# Side-chain substitutions in a minibinder against a Bacillus DUF4429 protein

Our target is a DUF4429 domain-containing protein from Bacillus.

Target sequence: MMKEFKAYNGTMIIDEEKITIKPSKIMGMGKRVMDIYFEDIKKIQFEKPKLLTNGYIRFELVSKSGTRRTKFEVTQEENAVFFKKKQMKSMEEAKALIESHL

Starting minibinder: SEENAGLTPEEREEKFTREMKETVVAAKKLLRELAAEKPSKYLRRLWKQVLKIERMLKKPNPDVKATLKIAKKVLKKLAKLHPAFDFFPDEDLD

Computed backbone of the complex, before any changes:
């Protein structure tokens, strides 16, 4: 019961309990594989791609409280992925699937 | 692109200019942070190119085509440093 959603700098693998973020070899910037359980998600941030910048999906965790981060601060976190305009439909599907588990 | 449908050519140029200005601000922040961690000649050269784009955007009636030509080269370099930058941006200004 796993679904894969390929993004720009990684792939989200969504099952019944969690999201696994697997950084891409080239664009993942050396980040490690990250498991994010649905019960740990406080909020989902979703930003659409613009003309010159990629979109992102970020999972704000209950164990981390903080102010809203800028697009550039987000990419230094292991709990986010960036995506291009062509991936918009797929990322919206991933968001909806994740929200169905929250 | 679909997001530019229904925009006049003038509206498309204004959108590009606005987003390019935002991108310049973000690029300057990224480059300052990277240089603070590890200074390099590469980062200094890239900083100068970003400043060139900024100066082009500050002119009255900026030359959008010329700016985009330079910006594409700079964005390719920035995209290798940070995934927020689009490696091959979609443009509707031509």
């Amino acid at each position: 019961m796993m679904k894969e959603f390929k993004a720009y700098n990684g792939t989200m693998i969504i099952d019944e309990e969690k999201i696994t973020i697997k950084p891409s070899k080239i664009m993942g910037m050396g980040k490690r594989v990250m498991d994010i359980y649905f019960e740990d998600i406080k909020k989902i941030q979703f930003e659409k791609p613009k003309l010159l910048t990629n979109g992102y999906i970020r999972f704000e965790l209950v164990s981390k409280s903080g102010t809203r981060r800028t697009k550039f601060e987000v990419t230094q976190e292991e709990n986010a992925v960036f995506f291009k305009k062509k991936q918009m439909k797929s990322m919206e599907e991933a968001k909806a699937l994740i929200e169905s588990h929250l | 692109s679909e997001e530019n449908a229904g925009l006049t050519p003038e509206e498309r140029e204004e959108k590009f200019t606005r987003e390019m200005k935002e991108t310049v601000v973000a690029a300057k922040k990224l480059l300052r942070e990277l240089a603070a961690e590890k200074p390099s000649k590469y980062l200094r050269r890239l900083w100068k190119q970003v400043l060139k784009i900024e100066r082009m955007l500050k002119k009255p009636n900026p030359d959008v085509k010329a700016t985009l030509k330079i910006a594409k080269k700079v964005l390719k370099k920035l995209a290798k440093l940070h995934p927020a930058f689009d490696f091959f941006p979609d443009e509707d200004l031509d």

Every structure and effect we discuss comes from a prediction model, and real binding may differ.

## Helix 3 and the terminal loops

We begin with F to M at position 88, in the binder's C-terminal loop, where the ring just brushes target K84. Predicted affinity decreases, so the starting design remains our baseline. The model cannot place this variant with confidence, and so faint an original contact hardly explains why.

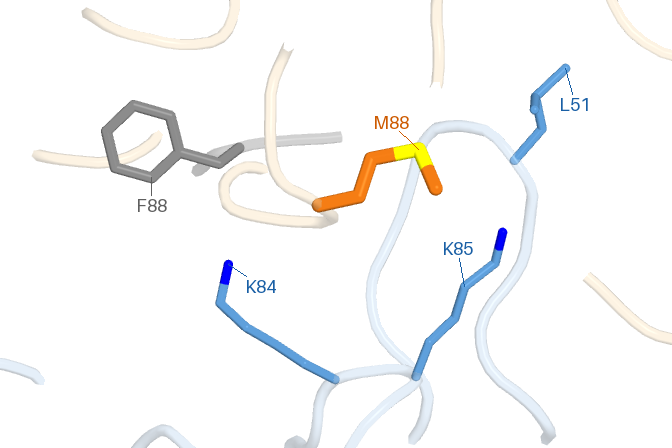
F to M at position 88, with the old side chain in gray, the new one in orange, and target L51, K84 and K85 in blue. In every panel, a dashed line is a polar contact in that particular model; a bond that most other predictions lack is treated as absent in the text.

In helix 3, take L to E at position 81, a leucine that grazes target M29. The modelled interface deteriorates. No reliable pose emerges, though we might suspect that a charge is poorly tolerated in place of this hydrophobic side chain.

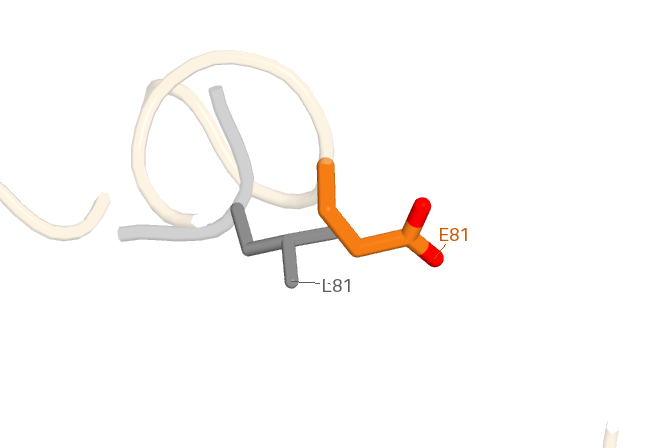
L to E at position 81, with the variant laid onto the baseline's pose.

One residue along comes H to L at position 82. This loop histidine lies against target F72 and T75, hydrogen bonding to T75 and to the backbone of F72. The variant is far less likely to bind, by the model. Its placement is uncertain, plausibly because a leucine side chain can make neither bond.

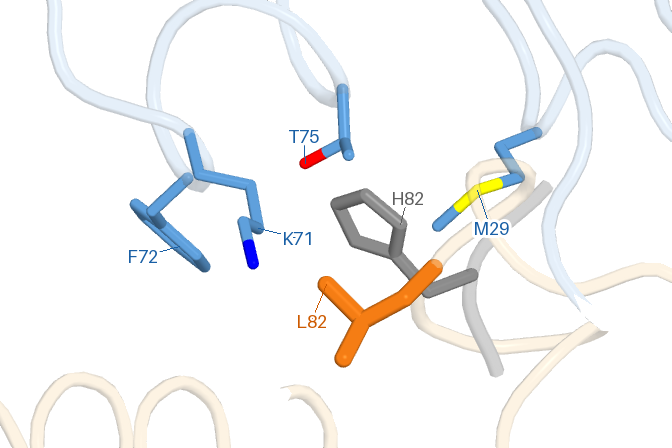
H to L at position 82, with target M29, K71, F72 and T75.

Now consider P to M at position 83. The proline nestles among target Y8, N9, M29, T75 and F82, while its backbone hydrogen bonds to target N54. Predicted affinity decreases sharply. We have no dependable pose to inspect, but proline restricts the backbone and may hold the loop in a shape that fits here.

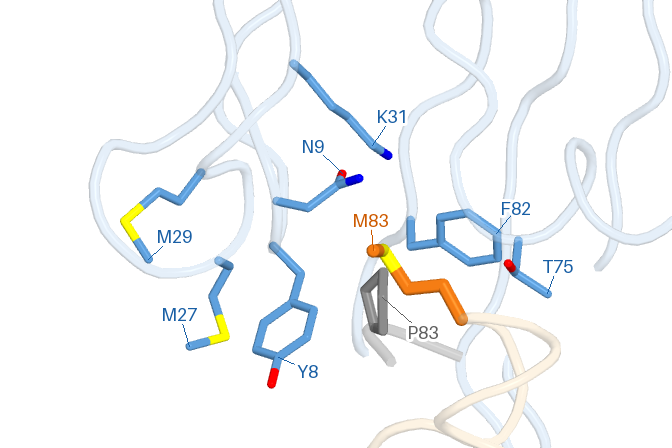
P to M at position 83, among target Y8, N9, M29, T75 and F82.

With H to V at position 82, we return to the histidine that bonds to target F72 and T75. The modelled interface deteriorates badly, leaving no clear binding mode. Valine, like leucine, is nonpolar, which again suggests a role for histidine's polar ring.

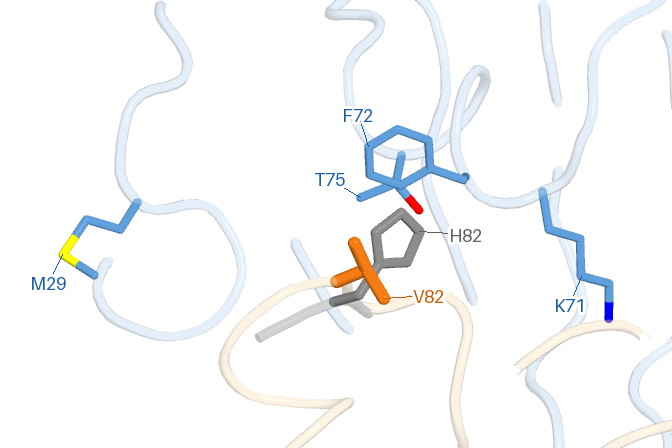
H to V at position 82, beside target K71, F72 and T75.

What about A to I at position 79, where helix 3 lightly meets target Y8 and M27? By the model, binding becomes less likely. The pose is unresolved, so we can only infer that a bulky, beta-branched residue crowds the site or suits the helix less well.

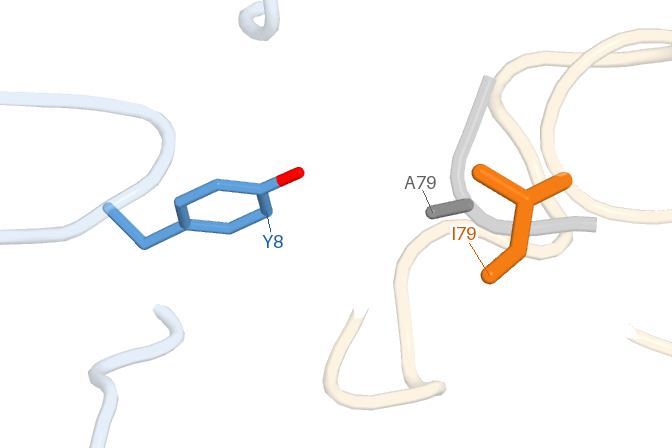
A to I at position 79, near target Y8.

Next is P to I at position 83, replacing the proline that sits against target Y8, N9, M29, T75 and F82. Predicted affinity decreases, though less than with methionine. Again the binder finds no convincing position, suggesting that hydrophobicity alone cannot stand in for proline's shape.

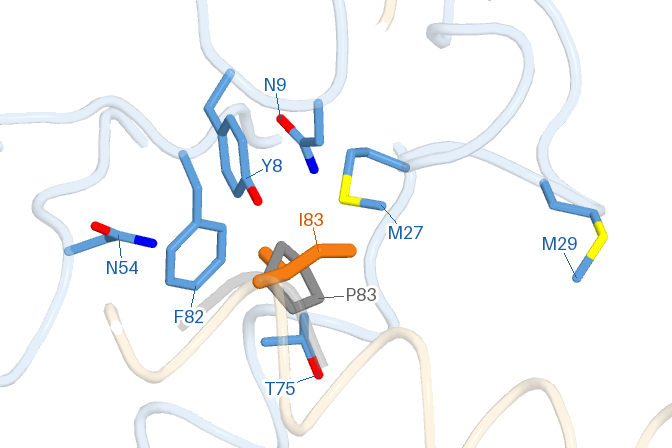
P to I at position 83, with target Y8, N9, M29, N54 and F82.

Near the binder's N-terminus, we have E to S at position 3, a glutamate that forms a salt bridge with target K85. The modelled interface deteriorates. The new contacts cannot be read reliably, but loss of that charge pair is a reasonable explanation.

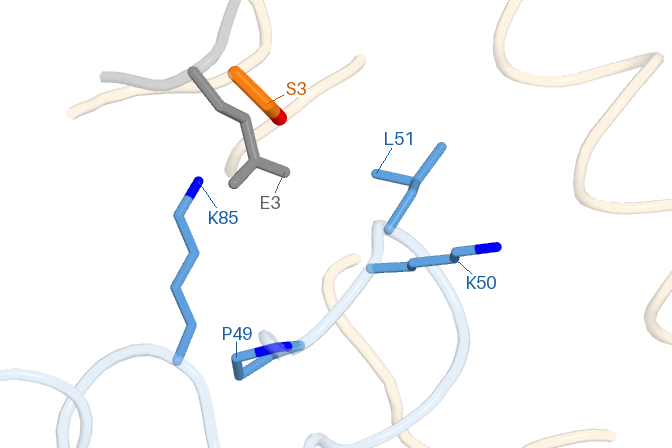
E to S at position 3, with target K50, L51 and K85.

Two substitutions now come together: H to Y at position 82 and A to S at position 84. The histidine bonds to target F72 and T75, while the alanine touches target K71 and F82 and shares a backbone hydrogen bond with target N54. Predicted affinity decreases steeply, and the start is still our baseline. There is no trustworthy pose. Losing histidine may be enough to account for this, but we cannot separate out the serine's effect.

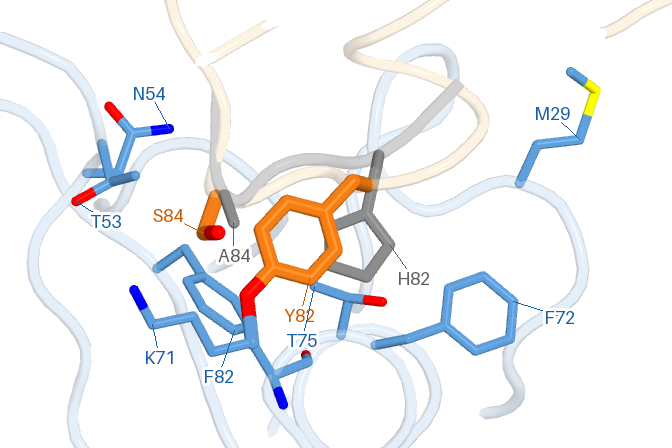
H to Y at position 82 and A to S at position 84, with target N54, K71, F72, T75 and F82.

Further along the loop is F to D at position 87, where the ring makes only glancing contact with target Y8. The modelled interface improves greatly, and this variant becomes the baseline. The aspartate rests against target Y8 and forms a salt bridge with target K84. Elsewhere, binder T23 gains contact with target L52, and binder E91 with target L51. A likely reading is that the negative charge anchors the loop beside the lysine, as phenylalanine cannot.

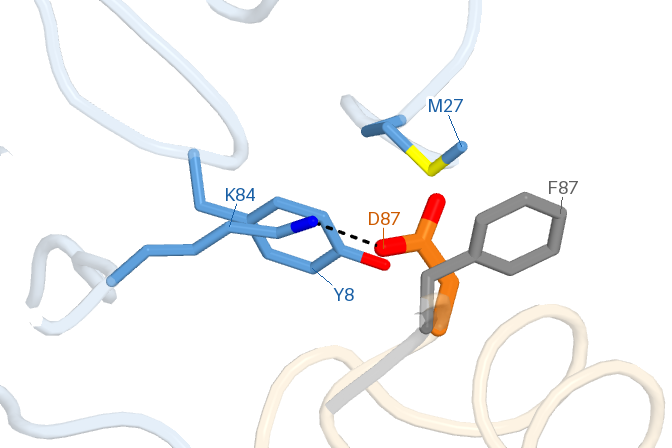
F to D at position 87, with target Y8, M27 and K84.

## Helix 1 and the segment before it

We move to F to W at position 16, which in this baseline leans on target L51. Predicted affinity is essentially unchanged, so phenylalanine stays. Tryptophan meets the same leucine, while contacts elsewhere are both gained and lost. Either aromatic ring seems sufficient to cover this hydrophobic spot.

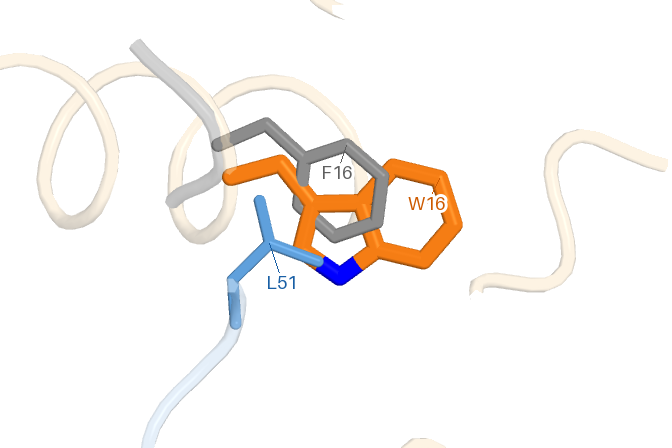
F to W at position 16, beside target L51.

On the same helix comes A to V at position 26, an alanine lying against target F72. This variant is less likely to bind, by the model. Valine only skims that ring, and although some contacts form elsewhere, binder D86 loses target T53 and binder E91 loses target L51. Perhaps the small alanine permits a closer approach.

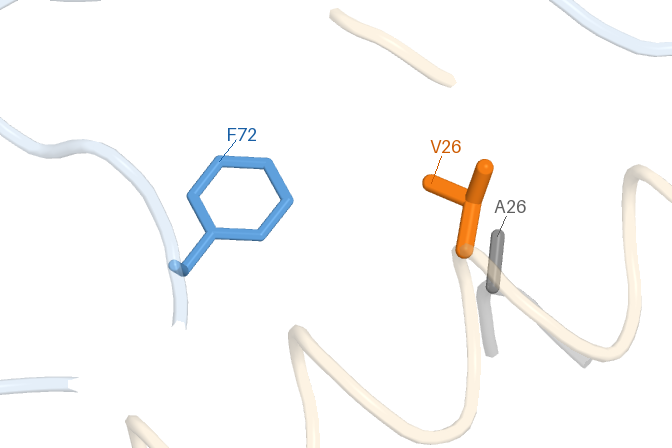
A to V at position 26, beside target F72.

Then we have G to E at position 6, in the N-terminal loop, where glycine has no lasting contact with the target. The modelled interface holds about level, and the baseline stands. Glutamate finds no steady partner either, which probably explains the result, even though binder E19 picks up contact with target K50.

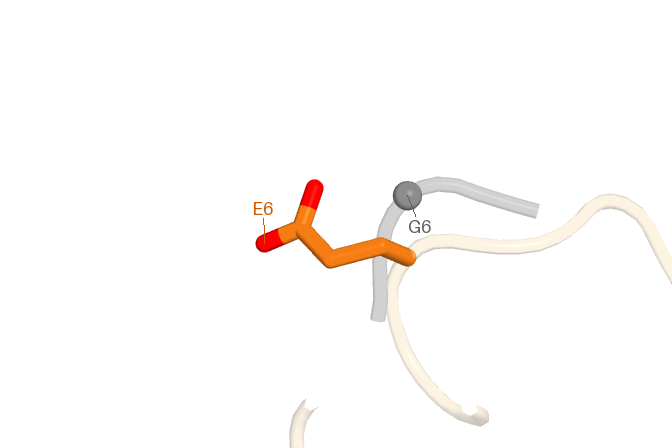
G to E at position 6, with no target residue close enough to draw.

## The loop beside target N54 and K84

Consider A to L at position 84. In the current baseline, this alanine touches target F72 and F82 and bonds backbone to backbone with target N54. Predicted affinity increases, and we carry L84 forward alongside D87. Leucine keeps the backbone bond and fits against target T53 and F82. Binder E19, T23 and L68 gain contacts with target K50, T53 and L51, respectively, while binder M20 loses target L52. The larger side chain probably fills space that alanine leaves open.

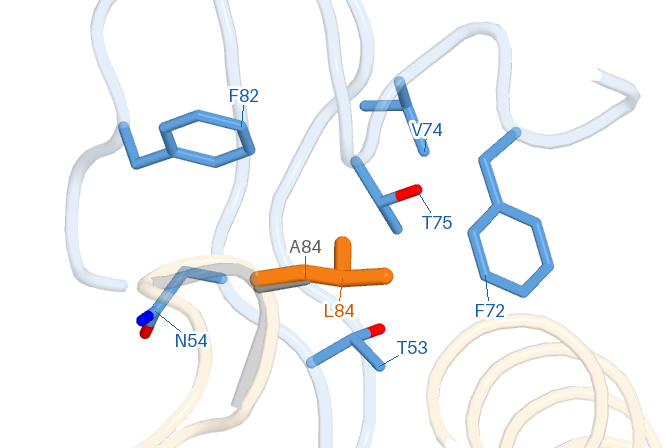
A to L at position 84, with target T53, N54, F72 and F82.

Now take D to I at position 87, where aspartate touches and hydrogen bonds to target Y8 and pairs with target K84. By the model, binding is much less likely. The pose shifts: isoleucine settles on target L52 and T53, and binder D86 takes over the contact with target Y8. Both hydrophobic residues seen here fare much worse than aspartate, suggesting that this site rewards charge and hydrogen bonding.

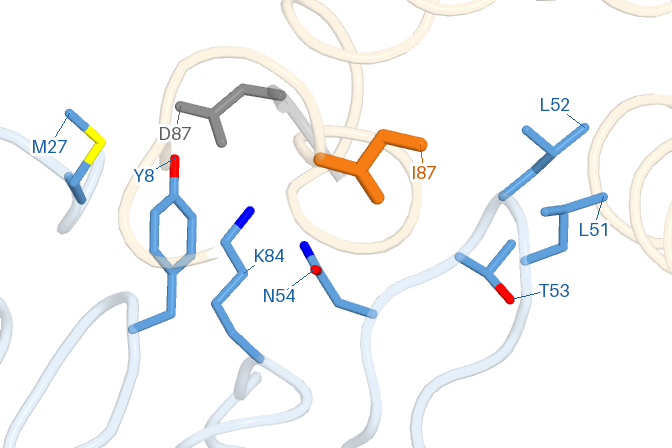
D to I at position 87, with target Y8, L52, T53 and K84.

With L to F at position 84, we replace the leucine that contacts target T53 and F82. Predicted affinity stays about the same, and leucine remains in the baseline. The ring preserves those contacts and the backbone bond, and also reaches target Y56, V74 and T75. Apparently leucine already supplies the useful packing, so touching more residues adds little.

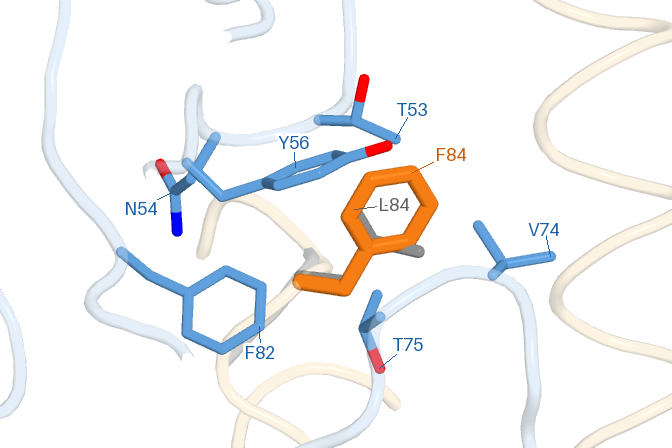
L to F at position 84, among target T53, N54, Y56, V74, T75 and F82.

## The helical edges and the adjoining loop

Here we pair E to T at position 33 with P to F at position 83. The glutamate, in helix 1, grazes target T70 and F72, and the proline contacts target Y8, N9, M29 and F82. The modelled interface deteriorates, and neither substitution is kept. Threonine has no steady partner. Phenylalanine retains the backbone bond to target N54 and adds target M27 and T75, but binder D87 loses its packing against target Y8, and binder L68 against target L51. That fits a preference for proline, although either substitution could contribute.

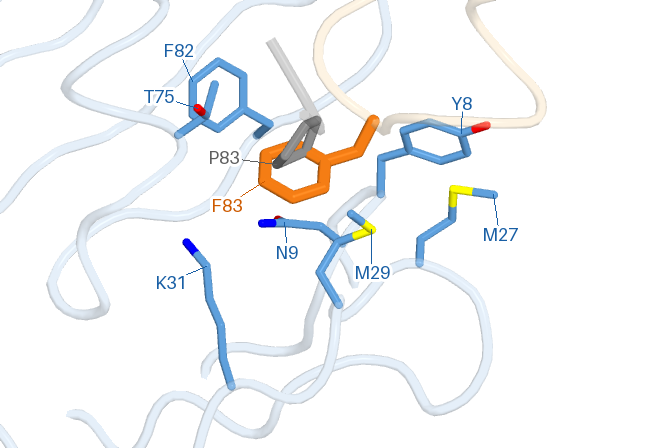
P to F at position 83, among target Y8, N9, M27, M29, T75 and F82.

Another variant combines E to K at position 33 with L to V at position 75. The glutamate is the one brushing target T70 and F72, and the leucine, in helix 3, rests on target L52. Predicted affinity increases, and both substitutions enter the baseline. Lysine just reaches target E77, while valine stays on target L52. Binder M20 and F88 gain contact with that leucine as binder P89 leaves it, and binder T23 and D86 lose target T53. Charge attraction or repacking around target L52 could be responsible, but neither substitution is tested alone.

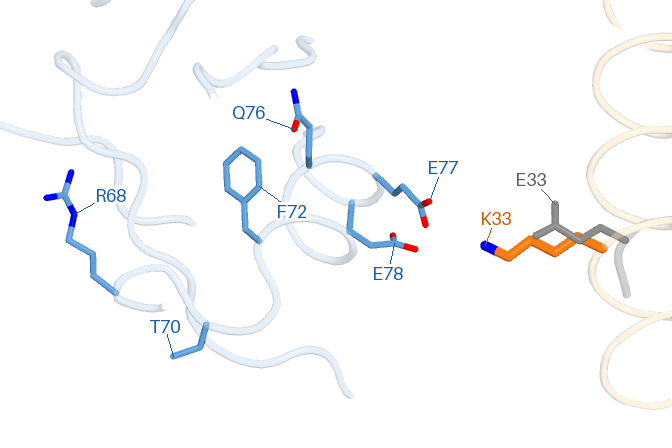
E to K at position 33, with target T70, F72, E77 and E78.

In helix 3, we turn to K to I at position 80, a lysine in marginal contact with target M29. The variant is about as likely to bind, by the model, so lysine stays. Isoleucine makes an equally faint contact, suggesting that this position is too peripheral for added hydrophobicity to help.

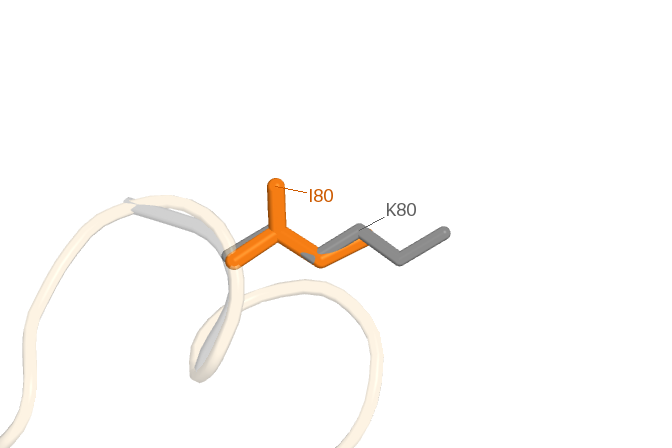
K to I at position 80, with no target residue close enough to draw.

## What this target wants from a binder

The best design overall carries K33, V75, L84 and D87. Its interface is modelled with confidence, and its predicted affinity is far above that of the start.

Final sequence: SEENAGLTPEEREEKFTREMKETVVAAKKLLRKLAAEKPSKYLRRLWKQVLKIERMLKKPNPDVKATLKIAKKVVKKLAKLHPLFDDFPDEDLD

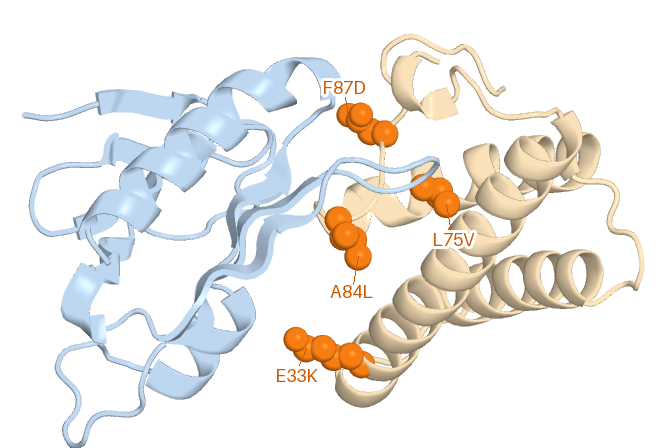
The whole final complex, with the target in pale blue, the binder in pale orange, and side chains that differ from the start as orange spheres.

The predictions favor a closely fitted binder loop at positions 82 to 88. They prefer histidine at 82, judging from the starting design, and proline at 83, against target Y8, N9, M29 and F82. Position 84 suits a sizeable hydrophobic residue, either leucine or phenylalanine. Hydrogen bonds from the loop's backbone fasten it to target L52 and N54.

The favored design also meets the target's lysines with acidic side chains: binder D86 and D87 pair with target K84, binder E3 with target K85, and binder E22 with target K50. The evidence is strongest for D87, which also hydrogen bonds to target Y8. Target L51 and L52 receive a mostly hydrophobic cover from binder F16, M20, T23, L68, V75 and F88.

On the binder, the predictions argue against hydrophobic residues at 87, replacing H82 or P83, removing the charge at 3, glutamate at 81, methionine at 88, and beta-branched bulk in place of A26 or A79. Across these variants, they reward matching the local chemistry more reliably than simply adding contacts.